# Reshaping a minibinder's interface with a polyketide cyclase family protein

The starting design is a helical minibinder of 94 residues. It lays its second helix across the target, a polyketide cyclase/dehydrase/lipid transport protein from Streptosporangiales, with its third helix alongside.

Target sequence: MHQVRTENHISASPEQVWKILCDFDAYGEWNPLVPRMRGTAVVGSRLTLPTAMWPGGRVFMPMRAIVEEATAPRRLAWRTTLLARGVGSSVHDFVLSPDAERGGTHLLHRETVTGAIAPMMWSMLRRFEPVFEQLNQALKRRAEGSA

Starting binder sequence: SRVDEVRAPYRELKELVEEFAHSEDEVINNIKVLINMISFSIDDIEEMEEAIESGEPESEEEAEEFVREIERRVPAILRLIRLIRRILRRIRAQ

Folding the sequences together gives this model.
């Protein structure tokens, strides 16, 4: 399986984190991985999202995605397809769970690549794990700052 | 080296896609991302070949794993390059 998987703890409720994740218009204020997203967090809707060509870089390619899940306040997921699903596909998701021990939210943040060219997609994606961690920290700061 | 087998096809593909530099077509955007992914995969092959040549792998098993991965990736890259070239030629003909 080719997947970037990151986690952290956010001292804010899942509902507070969810509002930030679904406010695509505000991504440019905090999100280092997806600085601008167009669309709505509604299942089946089309998104236009920037795909960074290099980790930490400023060159982005606009790509289309479909929202696969938007189950408030638990899971937001979208799928990007390269040419056709059998060729290359990635699912980017955020899973929020209440943290019974510490209060607040446990964040699981992943991207999973599939299809015939998944190993090549992985060659690029695996280099992005530090930027996923940066996103997680920025989300944490923003959610805790508004809690 | 096996990475030399993909460098020229990759450069020829980059030259072809430049004919579409101003396109905003969704398929062309996909292709530009795919070419970038190929570039990262070529970098990985270069790293594995350099590691093998320098004796960097800690065991013969690790070196053999690098060789197997290179042998899998080179044909896959060439197949993807041929597919993209076919798509671009069809678009250009229209």
């Amino acid at each position: 399986m080719h997947q970037v998987r990151t986690e952290n703890h956010i001292s804010a409720s899942p509902e507070q984190v969810w509002k930030i994740l679904c406010d695509f218009d505000a991504y440019g204020e905090w999100n280092p991985l997806v600085p601008r997203m167009r669309g709505t967090a509604v299942v089946g809707s089309r998104l236009t999202l920037p795909t960074a060509m290099w980790p930490g870089g400023r060159v982005f390619m606009p790509m289309r995605a479909i929202v696969e899940e938007a189950t408030a306040p638990r899971r937001l997921a979208w799928r990007t397809t390269l040419l056709a699903r059998g060729v290359g596909s990635s699912v980017h998701d955020f899973v929020l769970s209440p943290d019974a021990e510490r209060g607040g939210t446990h964040l699981l943040h992943r991207e999973t690549v599939t299809g015939a060219i998944a190993p090549m997609m992985w060659s690029m994606l695996r280099r992005f794990e530090p930027v996923f961690e940066q996103l997680n920290q920025a989300l944490k700061r923003r959610a805790e700052g508004s809690a | 080296s096996r990475v030399d087998e993909v460098r020229a096809p990759y450069r020829e593909l980059k030259e072809l896609v430049e004919e579409f530099a101003h396109s905003e077509d969704e398929v062309i955007n996909n292709i530009k991302v795919l070419i970038n992914m190929i570039s990262f995969s070529i970098d990985d092959i270069e790293e594995m070949e350099e590691a093998i040549e320098s004796g960097e792998p800690e065991s013969e098993e690790e070196a053999e794993e690098f060789v197997r991965e290179i042998e899998r990736r080179v044909p896959a890259i060439l197949r993807l390059i041929r597919l993209i070239r076919r798509i671009l030629r069809r678009i250009r003909a229209q």

The middle of binder helix 2 covers a greasy patch that includes the target's Met61, Leu82 and Met124. Acidic side chains on either side reach target arginines, while helix 3 rests near the target's Ile117 and Met120.

All structures and effects described here come from computation, and none has been confirmed by experiment. Each variant is compared with the working design, the best so far. Replacements always refer to binder residues.

## The central patch and its borders

The first variant combines Asn30→Glu with Met37→Lys. Asn30 touches target Leu82 and hydrogen-bonds to the backbone of Leu83, while Met37 lies against target Leu82, Met121 and Met124. Predicted binding is sharply reduced, and no reliable bound arrangement emerges. Burying lysine's charge among greasy side chains is probably costly, though Glu30 may share the blame.

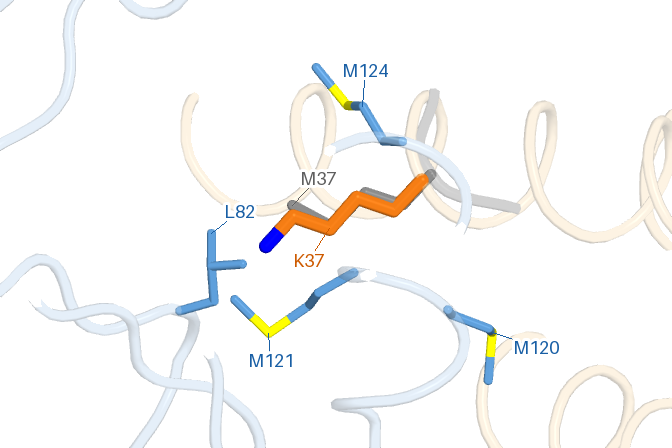
Met37→Lys, laid onto the earlier design's pose near target Leu82, Met120, Met121 and Met124, with the old side chain gray, the new one orange and target residues blue. Throughout, dashed lines are the polar contacts of just the one model drawn; a bond that most other predictions lack is treated as absent in the text.

Asn29→Lys comes with Ser41→Tyr. Asn29 rests on target Met61, and Ser41 only grazes target Met120 and Ser123. This variant is a poorer predicted binder. Lys29 keeps the Met61 contact and Tyr41 reaches target Pro119, Met120 and Ser123, but binder Phe40 and Arg73 both lose touch with Ser123. The large ring may crowd its neighbors.

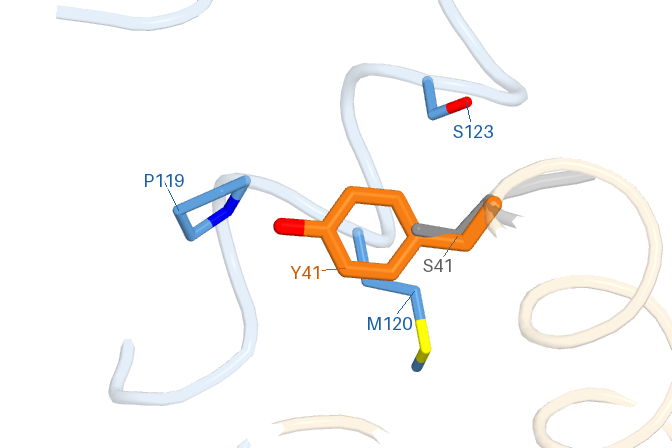
Ser41→Tyr beside target Pro119, Met120 and Ser123.

Met37→Asp changes the methionine in the central patch, and Leu80→Tyr changes a leucine lying on target Ile117 and Met120. The pair is predicted to be very harmful, leaving no dependable model of the complex. A carboxylate would give up water here without gaining a charged partner, and the larger tyrosine could also fit badly.

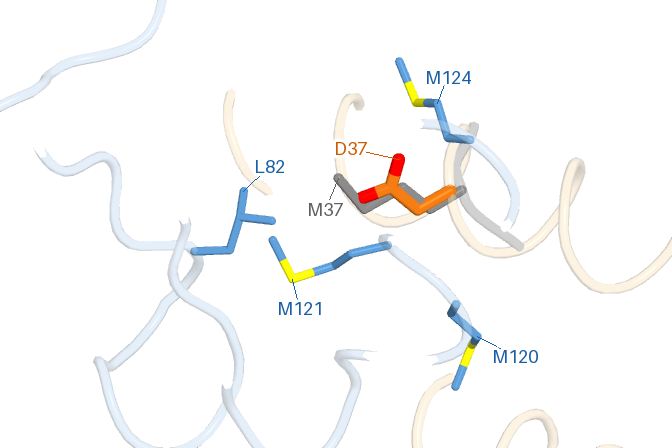
Met37→Asp, laid onto the earlier design's pose near target Leu82, Met120, Met121 and Met124.

The next variant carries Asp44→Val and Ala76→Gly. Asp44 hydrogen-bonds to target Ser123 and forms salt bridges with Arg126 and Arg127, whereas Ala76 just brushes target Met120. Predicted binding is reduced. Val44 hardly reaches Arg127, and Gly76 makes no lasting contact. Losing the polar network is a likely cause, and glycine may also loosen helix 3.

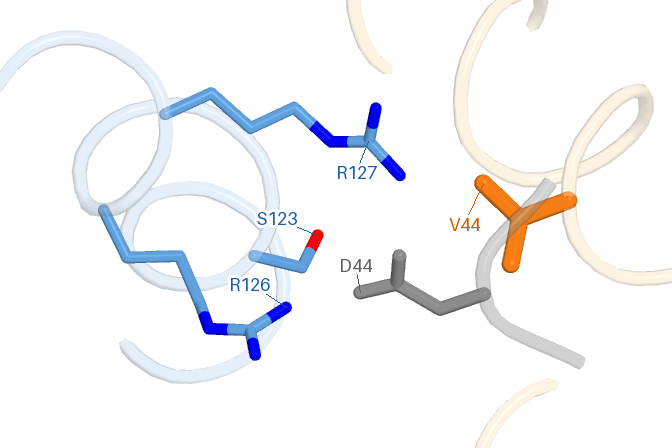
Asp44→Val near target Ser123, Arg126 and Arg127.

Asn30→Asp and Met37→Ile revisit the asparagine beside target Leu83 and the methionine over target Leu82, Met121 and Met124. The result is a better predicted binder and becomes the working design. Asp30 retains the old contacts and adds a salt bridge to target Arg64, while Ile37 settles against Met120, Met121 and Met124. Unlike lysine or aspartate, isoleucine keeps position 37 hydrophobic, although either replacement could account for the gain.

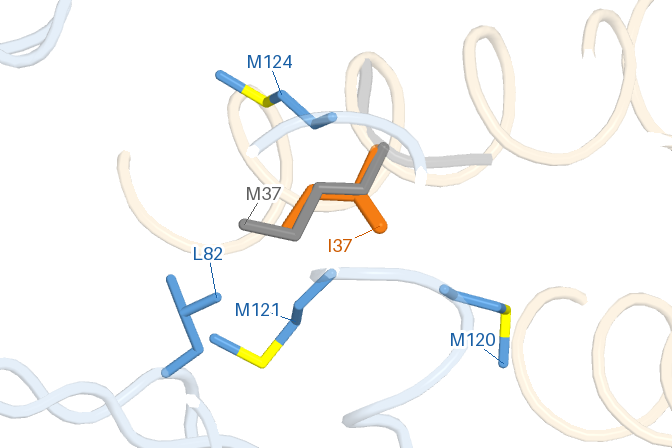
Met37→Ile among target Leu82, Met120, Met121 and Met124.

## Positions 33 and 40 and their neighbors

Phe40→Pro is paired with Ser41→Asp. In the working design, Phe40 lies against target Ser123, Met124 and Arg127, and Ser41 touches target Met120. These replacements are predicted to be harmful. Asp41 gains a hydrogen bond to Ser123, but Pro40 holds only Met124, and binder Asn36 loses its hydrogen bond to the backbone of target Met53. Proline offers less surface and probably distorts the helix.

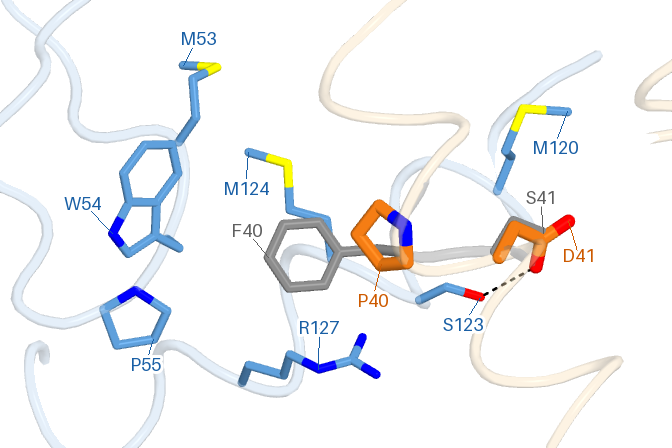
Phe40→Pro and Ser41→Asp near target Trp54, Met120, Ser123, Met124 and Arg127.

Val33→Ser and Phe40→Gly shrink both that phenylalanine and a valine nestled among target Met53, Met61, Met63 and Leu82. Predicted binding is reduced. Ser33 only skims its surroundings, Gly40 has no stable contact, and binder Asn36 again loses its bond to Met53. The small residues presumably leave hydrophobic surface uncovered.

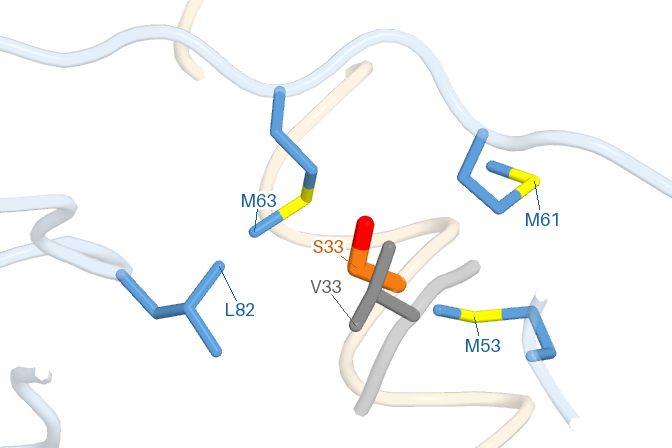
Val33→Ser among target Met53, Met61, Met63 and Leu82.

Val33→Ile and Phe40→Tyr enlarge the same valine in the methionine cluster and the same ring beside target Met124. Predicted binding is improved, and both are carried forward. Ile33 contacts target Met61, Met63 and Leu82. Tyr40 keeps the ring's contacts and adds a hydrogen bond to the backbone of target Met53. Fuller packing and the new hydroxyl are both plausible contributors.

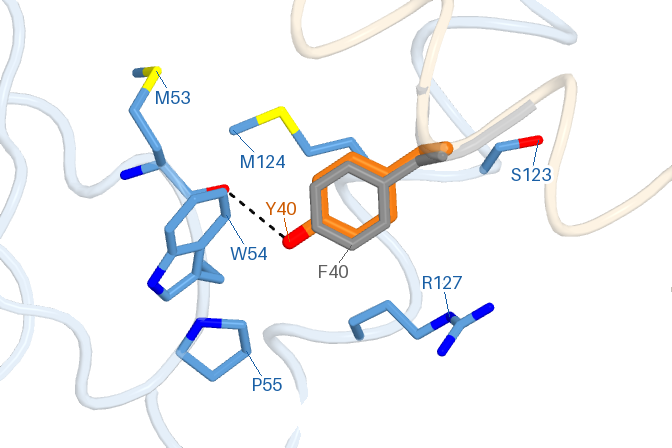
Phe40→Tyr near target Met53, Trp54, Ser123, Met124 and Arg127.

## The charged flanks

Asn29→Ala trims a side chain resting on target Met61, while Asp44→Tyr replaces the partner of target Ser123, Arg126 and Arg127. The variant is a poorer predicted binder. Ala29 scarcely reaches target Arg64, and Tyr44 leans on Arg126 without the former hydrogen bond or salt bridges. Together with the valine result, this suggests that position 44 benefits from a negative charge, though neither replacement is tested alone.

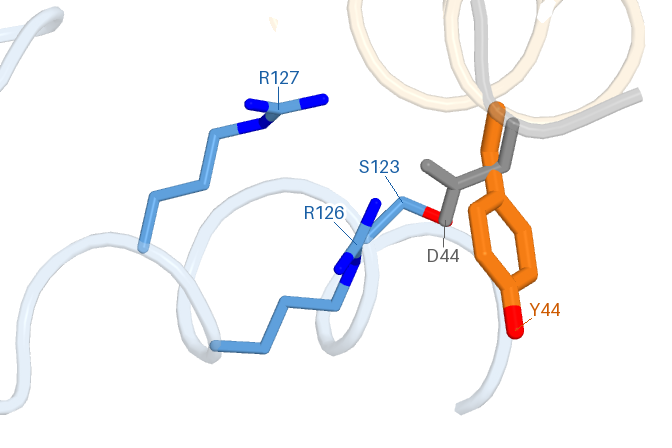
Asp44→Tyr near target Ser123, Arg126 and Arg127.

On the opposite flank, Glu26→Ser and Asp30→Asn remove acidic groups. Glu26 forms salt bridges with target Arg46 and Arg64, and Asp30 also pairs with Arg64. Predicted binding is essentially unchanged, so the working design stays. The salt bridges disappear, but Asn30 still touches target Leu82 and bonds to the Leu83 backbone. Water may compete well enough for these charges that pairing them adds little.

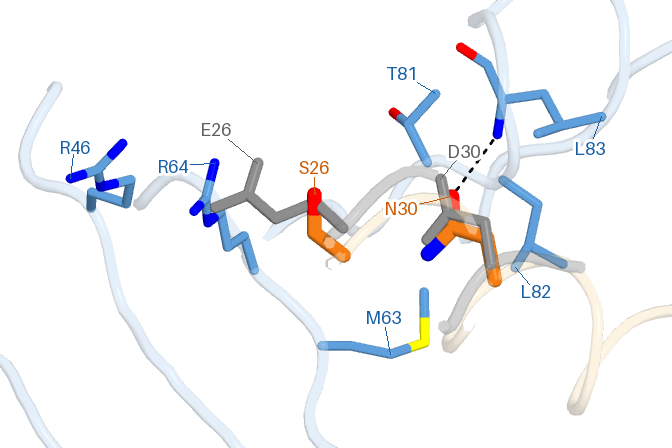
Asp30→Asn and Glu26→Ser near target Arg46, Arg64, Leu82 and Leu83.

Glu26→Gln with Asp30→Asn turns the same partners of target Arg46 and Arg64 into amides. This is predicted to be harmless, but offers no clear gain and is not kept. Gln26 lies against Arg64, Asn30 preserves the backbone bond, and binder Asn29 picks up a hydrogen bond to the backbone of target Pro62. Charge again seems dispensable on this flank.

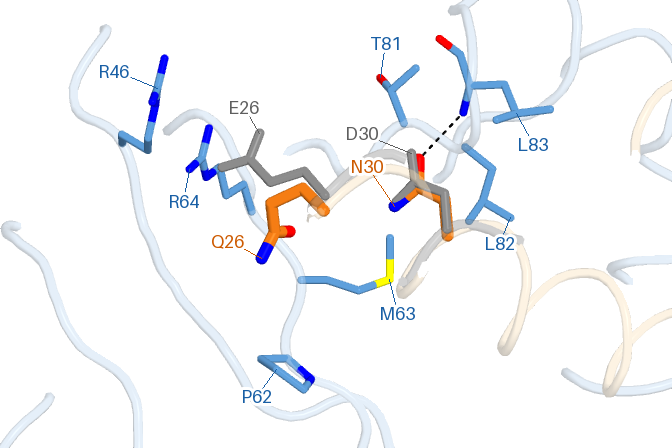
Asp30→Asn and Glu26→Gln near target Arg46, Pro62, Arg64, Leu82 and Leu83.

## Around the target's Met53 loop

Asn36→Phe arrives with Ser41→Thr. Asn36 touches target Met53 and hydrogen-bonds to its backbone, and Ser41 sits against target Met120. The pair is predicted to be helpful and joins the working design. Phe36 gives up the hydrogen bond but covers both Met53 and Trp54, Thr41 stays on Met120, and binder Asn29 shifts to bond with the backbone of target Pro62. An aromatic face probably suits this greasy loop, although threonine's extra methyl group may help too.

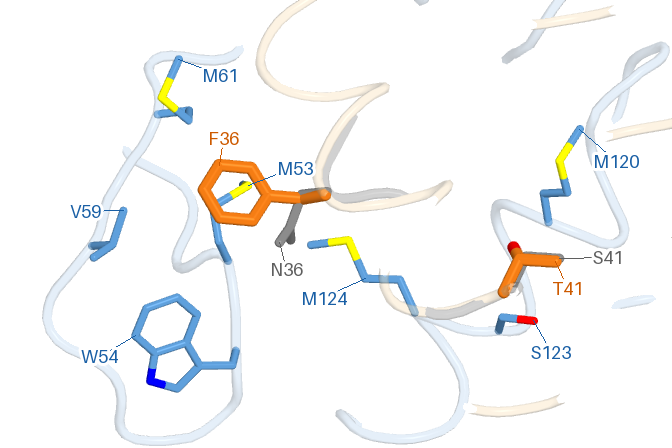
Asn36→Phe and Ser41→Thr near target Met53, Trp54, Met120 and Ser123.

Ile33→Thr alters the residue touching target Met61, Met63 and Leu82, and Phe36→Leu alters the ring on target Met53 and Trp54. This is a much poorer predicted binder. Thr33 loses Met61, Leu36 trades Trp54 for Met61, and binder Asn29 drops its bond to Pro62. A hydroxyl in the methionine cluster and the missing ring could each be costly.

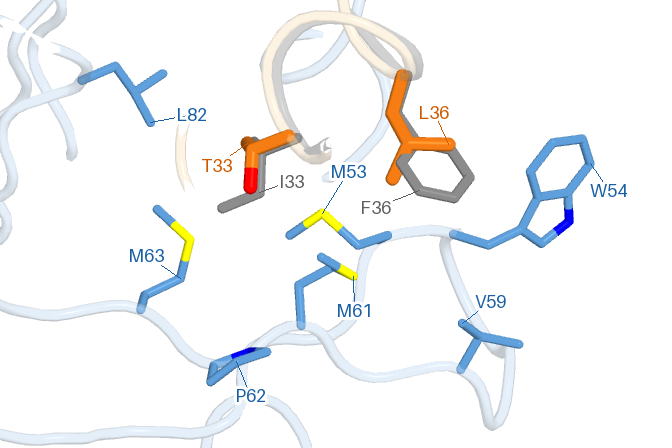
Ile33→Thr and Phe36→Leu near target Met53, Trp54, Met61, Met63 and Leu82.

Asn29→Ile and Tyr40→Leu both replace residues that hydrogen-bond to the target backbone, at Pro62 and Met53 respectively. Tyr40 also contacts target Trp54, Ser123, Met124 and Arg127. Predicted binding is reduced. Ile29 still touches Pro62 and Leu40 keeps Trp54 and Met124, but both hydrogen bonds are gone, as is binder Glu47's salt bridge to Arg127. Hydrophobicity alone does not appear to make up for these polar links.

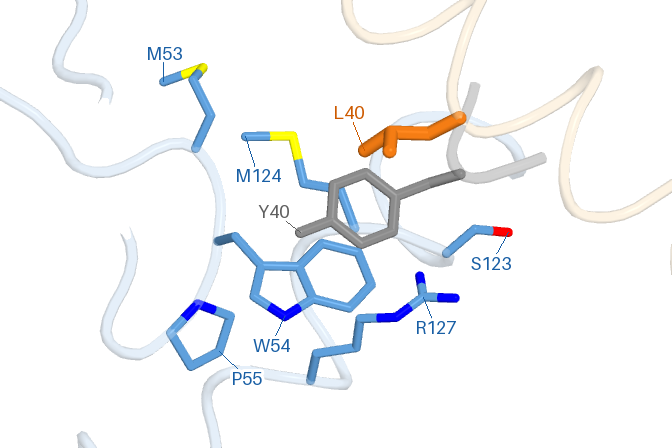
Tyr40→Leu near target Met53, Trp54, Ser123, Met124 and Arg127.

Asp30→Glu lengthens the acid paired with target Arg64, and Tyr40→Phe removes the hydroxyl bonded to the backbone of target Met53. Together they are predicted to be very harmful. Glu30 keeps its contacts with target Leu82 and Leu83 but loses the salt bridge, while Phe40 packs as before without the hydrogen bond. Binder Asn29 also loses its bond to Pro62. The contacts do not fully explain so large a drop, since earlier designs manage without these links. Glutamate may simply fit poorly at position 30.

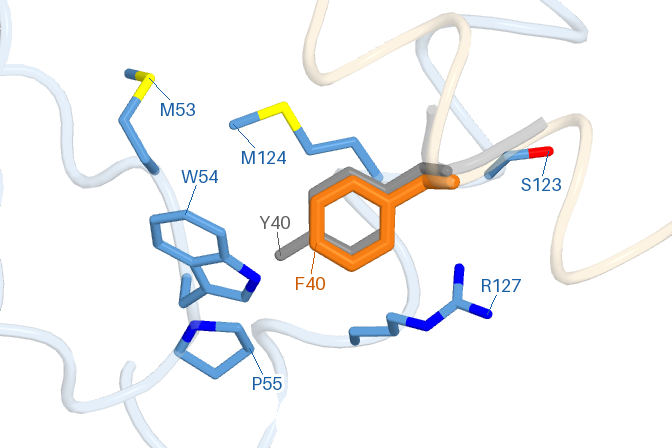
Tyr40→Phe near target Met53, Trp54, Ser123, Met124 and Arg127.

## Helix 3 and the surface around target Met120

Ile33→Phe enlarges the side chain against target Met61, Met63 and Leu82, while Ile77→Arg changes one that now only brushes target Met120. Predicted binding is about unchanged, and neither is adopted. Phe33 extends to target Met124, Arg77 lies on Met120, and binder Lys14 and Val17 reach target Trp54. However, binder Leu34 leaves Leu82 and Leu83, and Asn29 loses its backbone bond, so gains and losses may cancel.

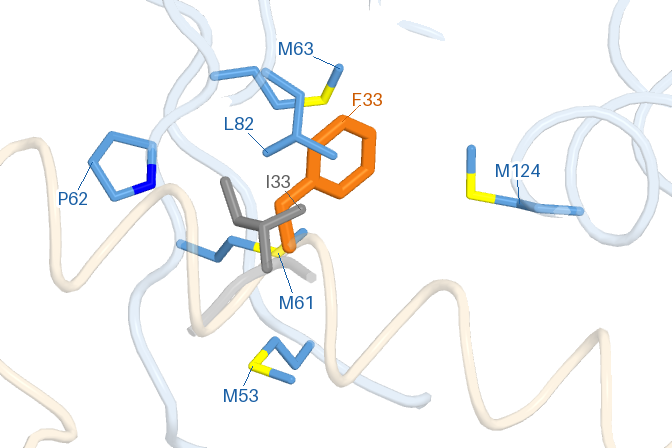
Ile33→Phe among target Met53, Met61, Met63, Leu82 and Met124.

Arg73→Leu replaces a residue hydrogen-bonded to target Ser123, and Ala76→Leu replaces one that hardly reaches target Met120. Predicted binding is improved, and both enter the working design. Leu73 rests on target Pro119, Leu76 covers Ile117, Pro119 and Met120, and binder Ile38, Arg72 and Ile77 also come into contact with this patch. The added nonpolar packing likely outweighs the lost hydrogen bond.

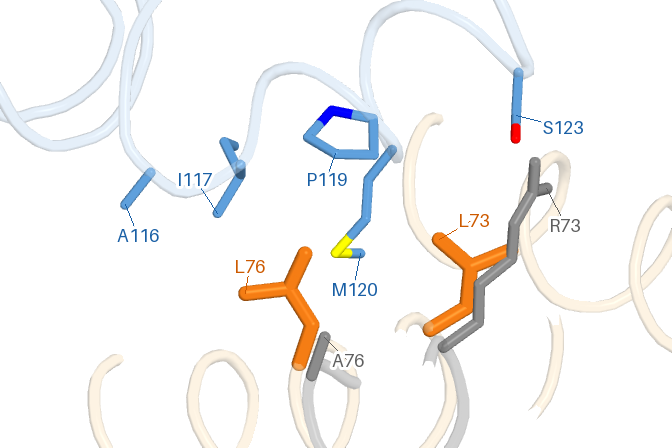
Ala76→Leu and Arg73→Leu near target Ile117, Pro119, Met120 and Ser123.

## The assembled interface

This working design is the best overall. It is a far better predicted binder than the start, with a confidently modelled interface, and carries Asn30→Asp, Val33→Ile, Asn36→Phe, Met37→Ile, Phe40→Tyr, Ser41→Thr, Arg73→Leu and Ala76→Leu.

Final binder sequence: SRVDEVRAPYRELKELVEEFAHSEDEVINDIKILIFIISYTIDDIEEMEEAIESGEPESEEEAEEFVREIERLVPLILRLIRLIRRILRRIRAQ

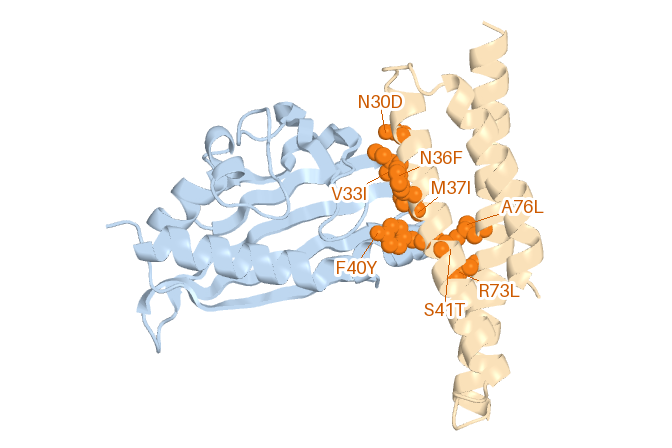
The whole final complex, with the target pale blue, the binder pale orange and side chains that differ from the start as orange spheres.

## What the target wants from a binder

Because every variant changes a pair of residues, preferences at single positions remain inferences. The predictions favor a continuous hydrophobic face on binder helix 2, with isoleucine at 33 against the target's Met61, Met63 and Leu82, and at 37 against its Met120 and Met121. They favor aromatic rings at 36 and 40 beside target Trp54, with tyrosine at 40 to hydrogen-bond to the Met53 backbone. On helix 3, leucines at 73, 76 and 80 suit the target's Ile117, Pro119 and Met120.

Around this core, the predictions favor a small residue such as threonine at binder position 41, aspartate at 44 facing target Arg126 and Arg127, and asparagine at 29. Either aspartate or asparagine at 30 can bond to the target's Leu83 backbone, and charge at 26 appears optional.

The choices to avoid are those that accompany reduced predicted binding: charge at binder position 37, serine or threonine at 33, glutamate at 30, loss of the ring at 36 or 40, tyrosine at 41 or 80, loss of the acid at 44, and proline or glycine within the contacting helices.